# Tuning a minibinder against the glycine cleavage H protein

The target was the lipoyl-binding domain of the glycine cleavage system H protein from Myxococcus xanthus: SVVVGVTQHAQESLGDVVYVELPKVGSTVTEGKQFGVIESTKAVSELYSPLTGKVVKVNDGLSDNPSTVNTDPYGAGWIVEIE

The starting design was a 64-residue minibinder: MSKYYLIVYIKRGNKIIVYVVDENGELVRVVSDDIDVDVSLDDDGNPEVETDDDVIILWARFTN

This is the structural model for those sequences.
Amino acid sequence: SVVVGVTQHAQESLGDVVYVELPKVGSTVTEGKQFGVIESTKAVSELYSPLTGKVVKVNDGLSDNPSTVNTDPYGAGWIVEIE
Amino acid sequence: MSKYYLIVYIKRGNKIIVYVVDENGELVRVVSDDIDVDVSLDDDGNPEVETDDDVIILWARFTN
């Protein structure tokens, strides 16, 4: 499987993340198609999937602590796992 | 599986740009080079990207 998140550059560009909308576990994402949304104090940004596959895990912790995307984008701030 | 893949997805002008790096952080493939993106690995092996463009760049890696 593949884990996807935002890079350090992306979290800096987004600004303070306040809400993350993620797909449902069991759903299918398609390369190049929108699969989620990140809302920050600066803007609303659509997330487009880098690959086609089934969502096997989502980071539920971003519900309570969306700023984890900013503070630990490569670790605790991961977004989805795709199979 | 020892290989790492960085897939950098950029929605600039509806283009999808994919960069593939190996476990040493070396760039092995670029699908498009319309923007200037520098990719390296930090001390923990995470992809670090640098670009002047205002784009959202993602990372992706294999778990197994």
């Amino acid at each position: 499987s593949v884990v996807v998140g935002v890079t350090q550059h992306a979290q800096e560009s987004l600004g303070d993340v306040v809400y993350v909308e993620l797909p449902k576990v069991g759903s299918t994402v398609t390369e190049g198609k929108q699969f989620g949304v990140i809302e920050s104090t600066k803007a609303v940004s659509e997330l487009y999937s880098p690959l086609t596959g089934k969502v096997v895990k989502v980071n539920d912790g971003l519900s309570d602590n969306p700023s984890t995307v900013n503070t630990d984008p490569y670790g605790a701030g991961w977004i989805v796992e795709i199979e | 599986m020892s290989k790492y893949y960085l897939i950098v997805y950029i929605k600039r002008g509806n283009k999808i740009i994919v960069y593939v790096v190996d476990e040493n952080g070396e760039l092995v493939r670029v699908v498009s080079d319309d923007i200037d993106v520098d990719v390296s690995l930090d001390d923990d092996g995470n992809p670090e990207v640098e670009t002047d463009d205002d784009v959202i760049i993602l990372w992706a890696r294999f778990t197994n």

All structures and binding outcomes here came from computation rather than measurement.

Binder residues 57 to 63 ran alongside the target's first strand and adjoining loop, making backbone hydrogen bonds with target Ser1, Val3, Gly5 and Thr7. Around this pairing lay the target's helical His9 and Leu14, its loop residues Pro73 and Tyr74, and a patch including Gly32, Tyr48 and Pro50.

Each variant was made from, and compared with, the best design so far, called the template. All substitutions were in the binder.

## Leu58Tyr + Thr63Tyr

Leu58 rested against target Val4 and Val6, while Thr63 touched target Val3 and hydrogen-bonded to Ser1. With both changed to tyrosine, predicted binding stayed about the same, and the template was kept.

Tyr58 added contact with target Leu47 and a hydrogen bond to the Tyr48 backbone. Tyr63 kept the backbone pairing with target Ser1 but lost the other bonds to it. Gains and losses may have cancelled.

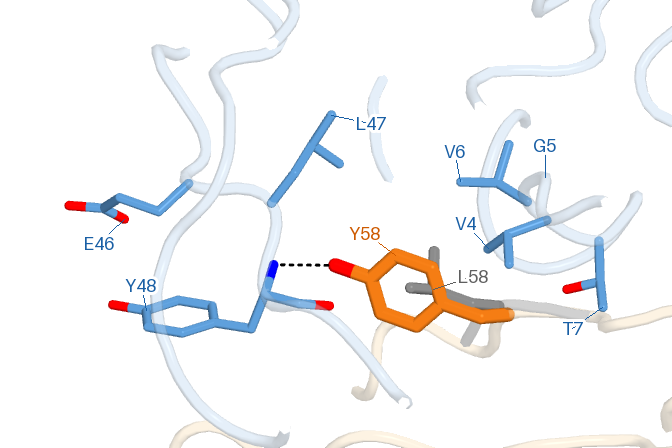
Leu58Tyr near target Val4, Val6, Leu47 and Tyr48, with the old side chain gray, the new one orange and target residues blue. Dashes in these pictures mark polar contacts in a single prediction; the description keeps to bonds found in a majority of the models.

## Tyr9Thr + Leu58Phe

Tyr9 lay against target Gly32, Tyr48 and Pro50, and Leu58 against target Val4 and Val6. The modeled pair appeared to leave binding essentially unaffected and was not adopted.

Phe58 additionally reached target Phe35. The smaller Thr9 bonded to the target's Tyr48 backbone but lost Gly32 and Pro50, and binder Lys11 lost its salt bridge to target Glu46. Position 58 apparently had room for a ring.

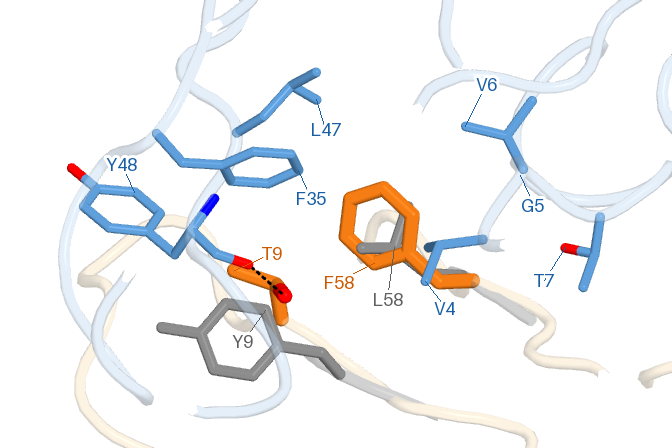
Tyr9Thr + Leu58Phe with target Val4, Val6, Phe35 and Tyr48.

## Ile57Phe + Arg61Val

Ile57 and Arg61 made backbone hydrogen bonds with target Thr7 and Val3, respectively. After these substitutions, the binder showed a large loss in predicted affinity.

It could not be placed reliably on the target. A bulky ring at 57 may have disturbed the pairing, though Arg61Val could equally have been responsible.

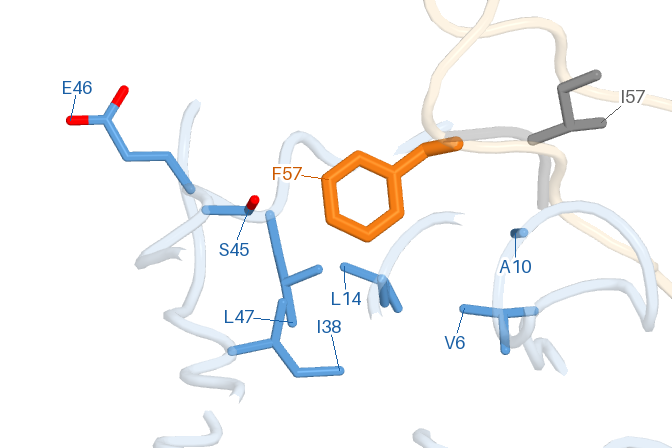
Ile57Phe with target Val6, Ala10, Leu14 and Leu47.

## Val49Glu + Ile56Val

Val49 sat against target Thr7 and His9, and Ile56 against target Leu14. With these substitutions, computed binding went down.

The bound arrangement was uncertain. Burying a charge at 49 and shortening the hydrophobic side chain at 56 were both plausible costs.

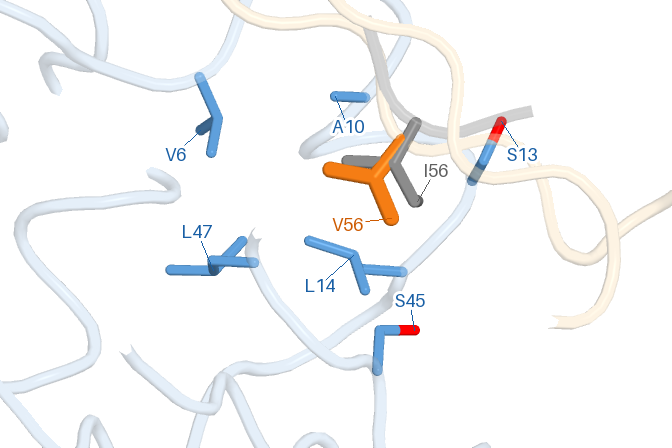
Ile56Val with target Ala10, Ser13 and Leu14.

## Pro47Ile + Ile56Leu

Pro47 touched target Tyr74 and hydrogen-bonded to it through the backbone, while Ile56 met target Leu14. In the model, this pair appeared to leave binding much as it was, so the template stayed.

Ile47 kept the hydrogen bond but lost the packing, and Leu56 reached target Ala10 as well as Leu14. Binder Lys11 also lost its contacts. This looked like a roughly even trade.

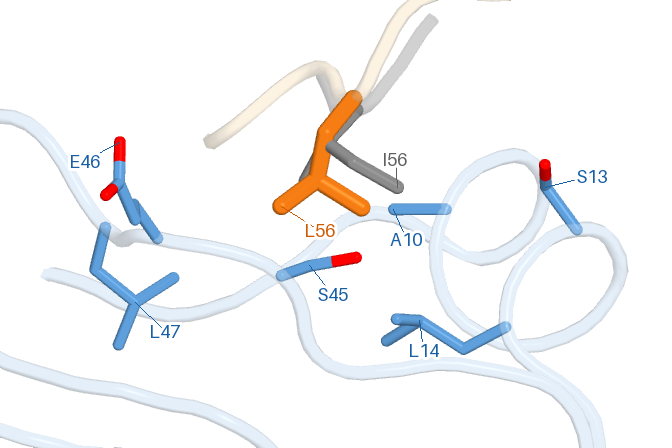
Ile56Leu with target Ala10, Leu14 and Ser45.

## Val49Asp + Val55His + Trp59His

Val49 contacted target Thr7 and His9, and Val55 only grazed target His9 and Ser13. Trp59 stretched along target Val3 to Thr7, reached Tyr74 and Trp78, and bonded to the Pro73 backbone. With all three replaced, predicted binding fell sharply.

No dependable complex emerged. Histidine probably could not cover tryptophan's broad footprint, and the charge at 49 may have added a penalty.

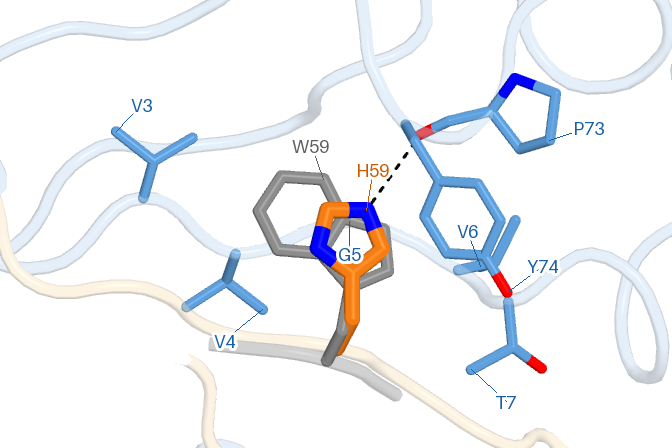
Trp59His with target Gly5, Thr7, Pro73 and Tyr74.

## Val49Gln + Ala60Leu

Val49 leaned on target Thr7 and His9, whereas Ala60 just brushed target Val2, Val3 and Val4. The modeled substitutions appeared to impair binding.

The binder's placement was unresolved. Glutamine may have suited valine's niche poorly, or leucine may have crowded the paired strands.

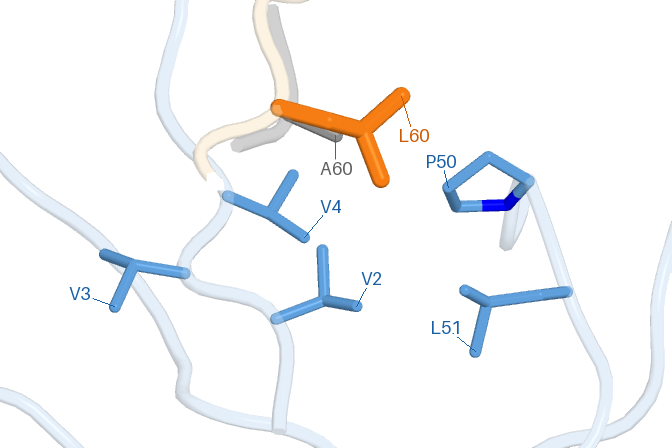
Ala60Leu with target Val2, Val4, Pro50 and Leu51.

## Lys11His + Ile57Gln + Trp59Ile

Lys11 formed a salt bridge with target Glu46, Ile57 paired with target Thr7, and Trp59 spanned the target's first strand and Tyr74 loop. After the substitutions, expected affinity was far below the template's.

No trustworthy contacts could be assigned. Losing the tryptophan ring was again a likely cause, though it was not tested alone.

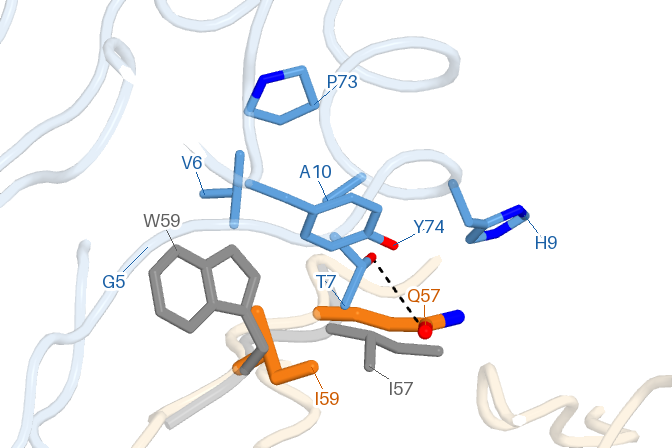
Ile57Gln + Trp59Ile with target Gly5, Thr7, His9 and Tyr74.

## Val49Asn + Ile56Gln

Val49 covered target Thr7 and His9, and Ile56 covered target Leu14. When both became amides, predicted binding dropped.

The model gave no convincing bound structure. Amides are costly to remove from water without hydrogen-bond partners, which may have mattered at either position.

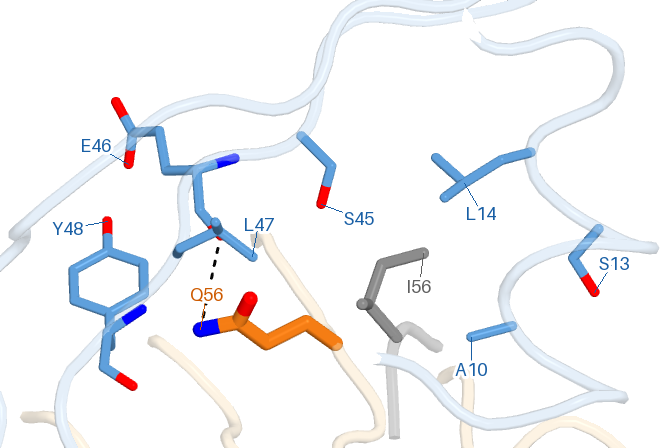
Ile56Gln with target Ala10, Leu14 and Leu47.

## Val20Gly + Ile57Val + Thr63Leu

Val20 had no consistent target contact. Ile57 paired with target Thr7, and Thr63 engaged target Ser1 and Val3. This modeled combination appeared to enhance binding greatly, and it became the template.

Val57 and Leu63 preserved the backbone pairing and packing, although threonine's extra hydrogen bonds disappeared. Binder Tyr9 gained a hydrogen bond to target Glu31, while binder Lys11 lost its salt bridge. Leucine may have suited the nonpolar target Val3, or the binder may have settled differently, but no single substitution could be credited.

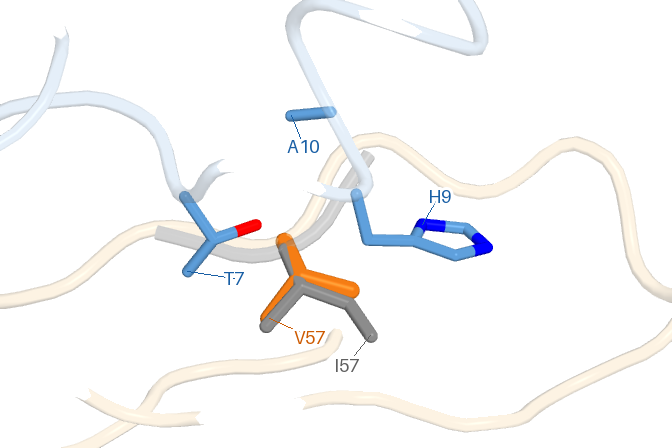
Ile57Val with target Thr7, His9 and Ala10.

## Tyr9Arg + Leu58Ile

Tyr9 now bonded to target Glu31 and Gly32 and touched Ser49 and Pro50. Leu58 contacted target Val6 and Phe35. With both replaced, computed binding went down steeply.

Arg9 touched only target Tyr48, Ile58 only target Pro50, and binder Lys11 lost its packing. This suggested a shifted interface, perhaps from losing the ring at 9 or branching close to the backbone at 58.

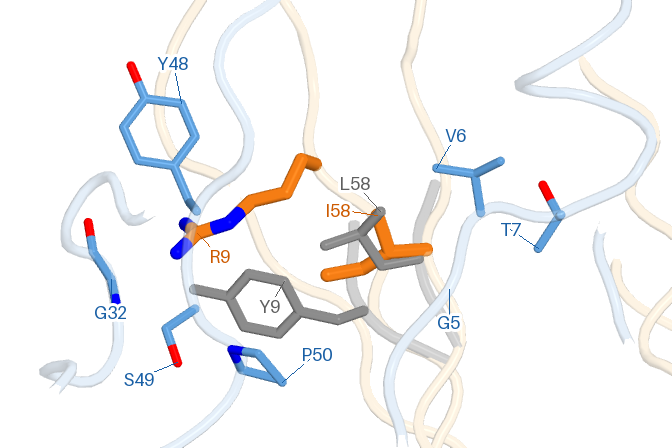
Tyr9Arg + Leu58Ile with target Val6, Gly32, Tyr48 and Pro50.

## Leu58Met + Leu63Gln

Leu58 nestled against target Val6 and Phe35, and Leu63 met target Ser1 and Val3. After these changes, the binder showed a large predicted loss in affinity.

Met58 added target Gly5 and Leu47, and Gln63 kept leucine's contacts, so the local contacts did not explain the drop. Binder Tyr9 lost its hold on target Glu31 and Ser49, which may have contributed.

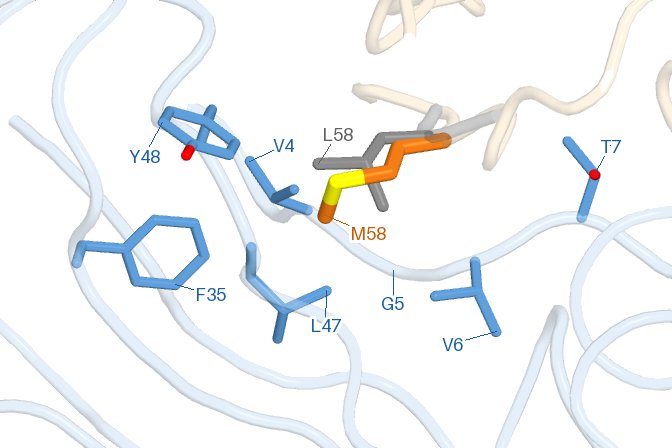
Leu58Met with target Gly5, Val6, Phe35 and Leu47.

## Val49Lys + Ala60Asp + Leu63Met

Val49 touched target Thr7 and His9, Ala60 skimmed target Val2 to Val4, Pro50 and Leu51, and Leu63 lay on target Val3. With these substitutions, predicted binding became far weaker.

No reliable binding mode was found. New charges at 49 and among the nonpolar neighbors of 60 were the likeliest problems.

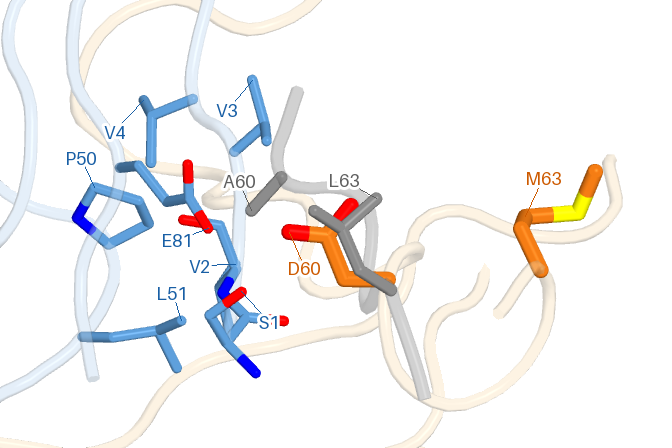
Ala60Asp + Leu63Met, overlaid on the template's pose, with target Ser1, Val3, Pro50 and Leu51.

## Arg12Lys + Gly25Asn

Neither Arg12, in the binder's first strand, nor Gly25, in its third, touched the target consistently. The modeled pair appeared to enhance binding and was carried forward as the template.

The new residues made no lasting target contact either, while binder Trp59 lost packing with target Pro73 and binder Arg61 lost a bond to target Tyr74. The contacts did not explain the gain, though an effect on the binder's fold was possible.

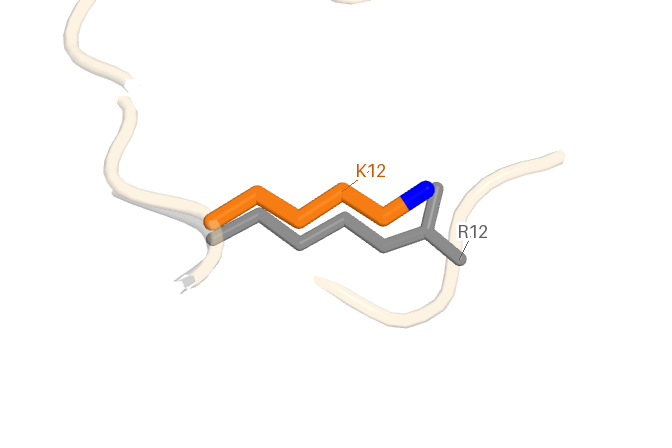
Arg12Lys, with no target residue near enough to show.

## Asn46Met + Asp54Leu

Asn46 rested on target Tyr74, and Asp54 sat in a loop without regular target contact. After both substitutions, computed affinity was much lower than the template's.

Met46 still touched target Tyr74, and Leu54 found no partner. Binder Trp59 gained packing, but binder Val49 lost target Thr7 and binder Leu58 lost target Phe35. Replacing polar residues with greasy ones may have distorted the binder locally.

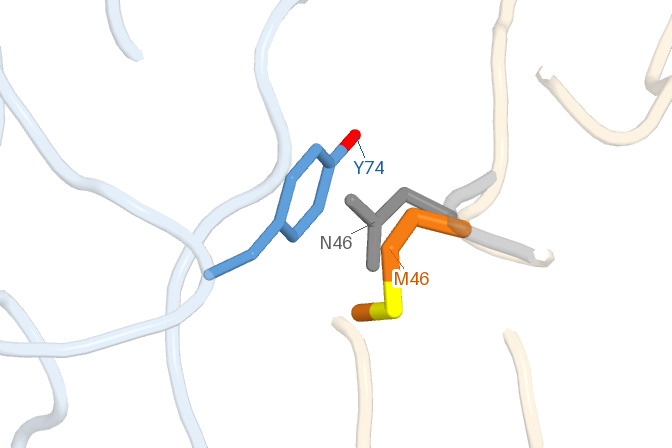
Asn46Met with target Tyr74.

## Met1Leu + Asp53Glu

Met1 and Asp53 were loop residues with no persistent target contact. With these substitutions, predicted binding went up, and the variant became the template.

Leu1 lightly brushed target Leu51, and Glu53 stayed out of the interface. So marginal a contact did not clearly account for the improvement.

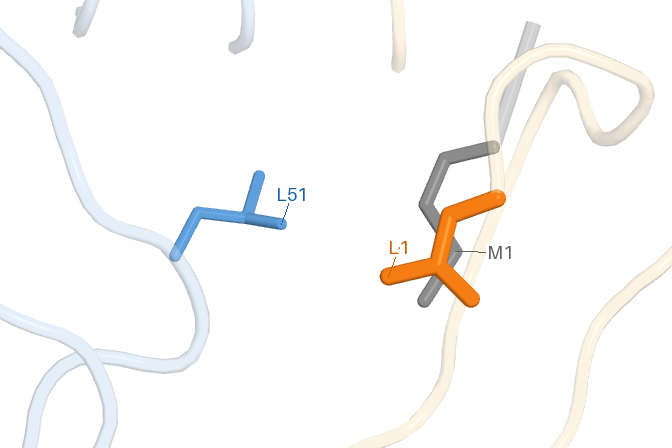
Met1Leu with target Leu51.

## The design and the site

The best design overall carried Met1Leu + Arg12Lys + Val20Gly + Gly25Asn + Asp53Glu + Ile57Val + Thr63Leu. It had a confidently modeled interface and was predicted to bind far better than the start.

Its sequence was: LSKYYLIVYIKKGNKIIVYGVDENNELVRVVSDDIDVDVSLDDDGNPEVETDEDVIVLWARFLN

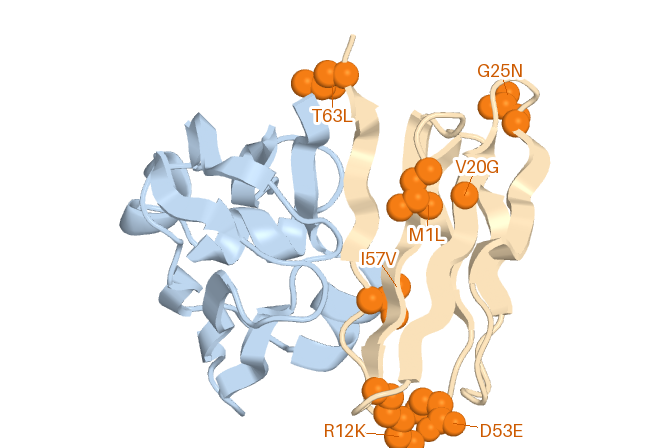
The whole final complex, with the target pale blue, the binder pale orange and side chains differing from the start as orange spheres.

The predictions favored a binder whose residues 57 to 63 paired backbone to backbone with target Ser1 to Thr7. The best version had a compact valine at 57, leucine at 58 against target Val6 and Phe35, tryptophan at 59 reaching target Pro73 and Tyr74, a small alanine at 60, and leucine at 63 over target Val3. Rings at 58 were tolerated in the starting design, whereas later variants with isoleucine or methionine there fared badly.

Around that strand, they favored valine at 49 against target Thr7 and His9, isoleucine or leucine at 56 against target Leu14, and tyrosine at 9 bonding to target Glu31 and Gly32. The salt bridge to target Glu46 appeared dispensable, and changes outside the interface could help.

The predictions argued against polar or charged residues at 49, a smaller side chain at 59, bulk or charge at 60, and hydrophobic replacements at 46 and 54 together. Each of these preferences was inferred from variants carrying several substitutions at once.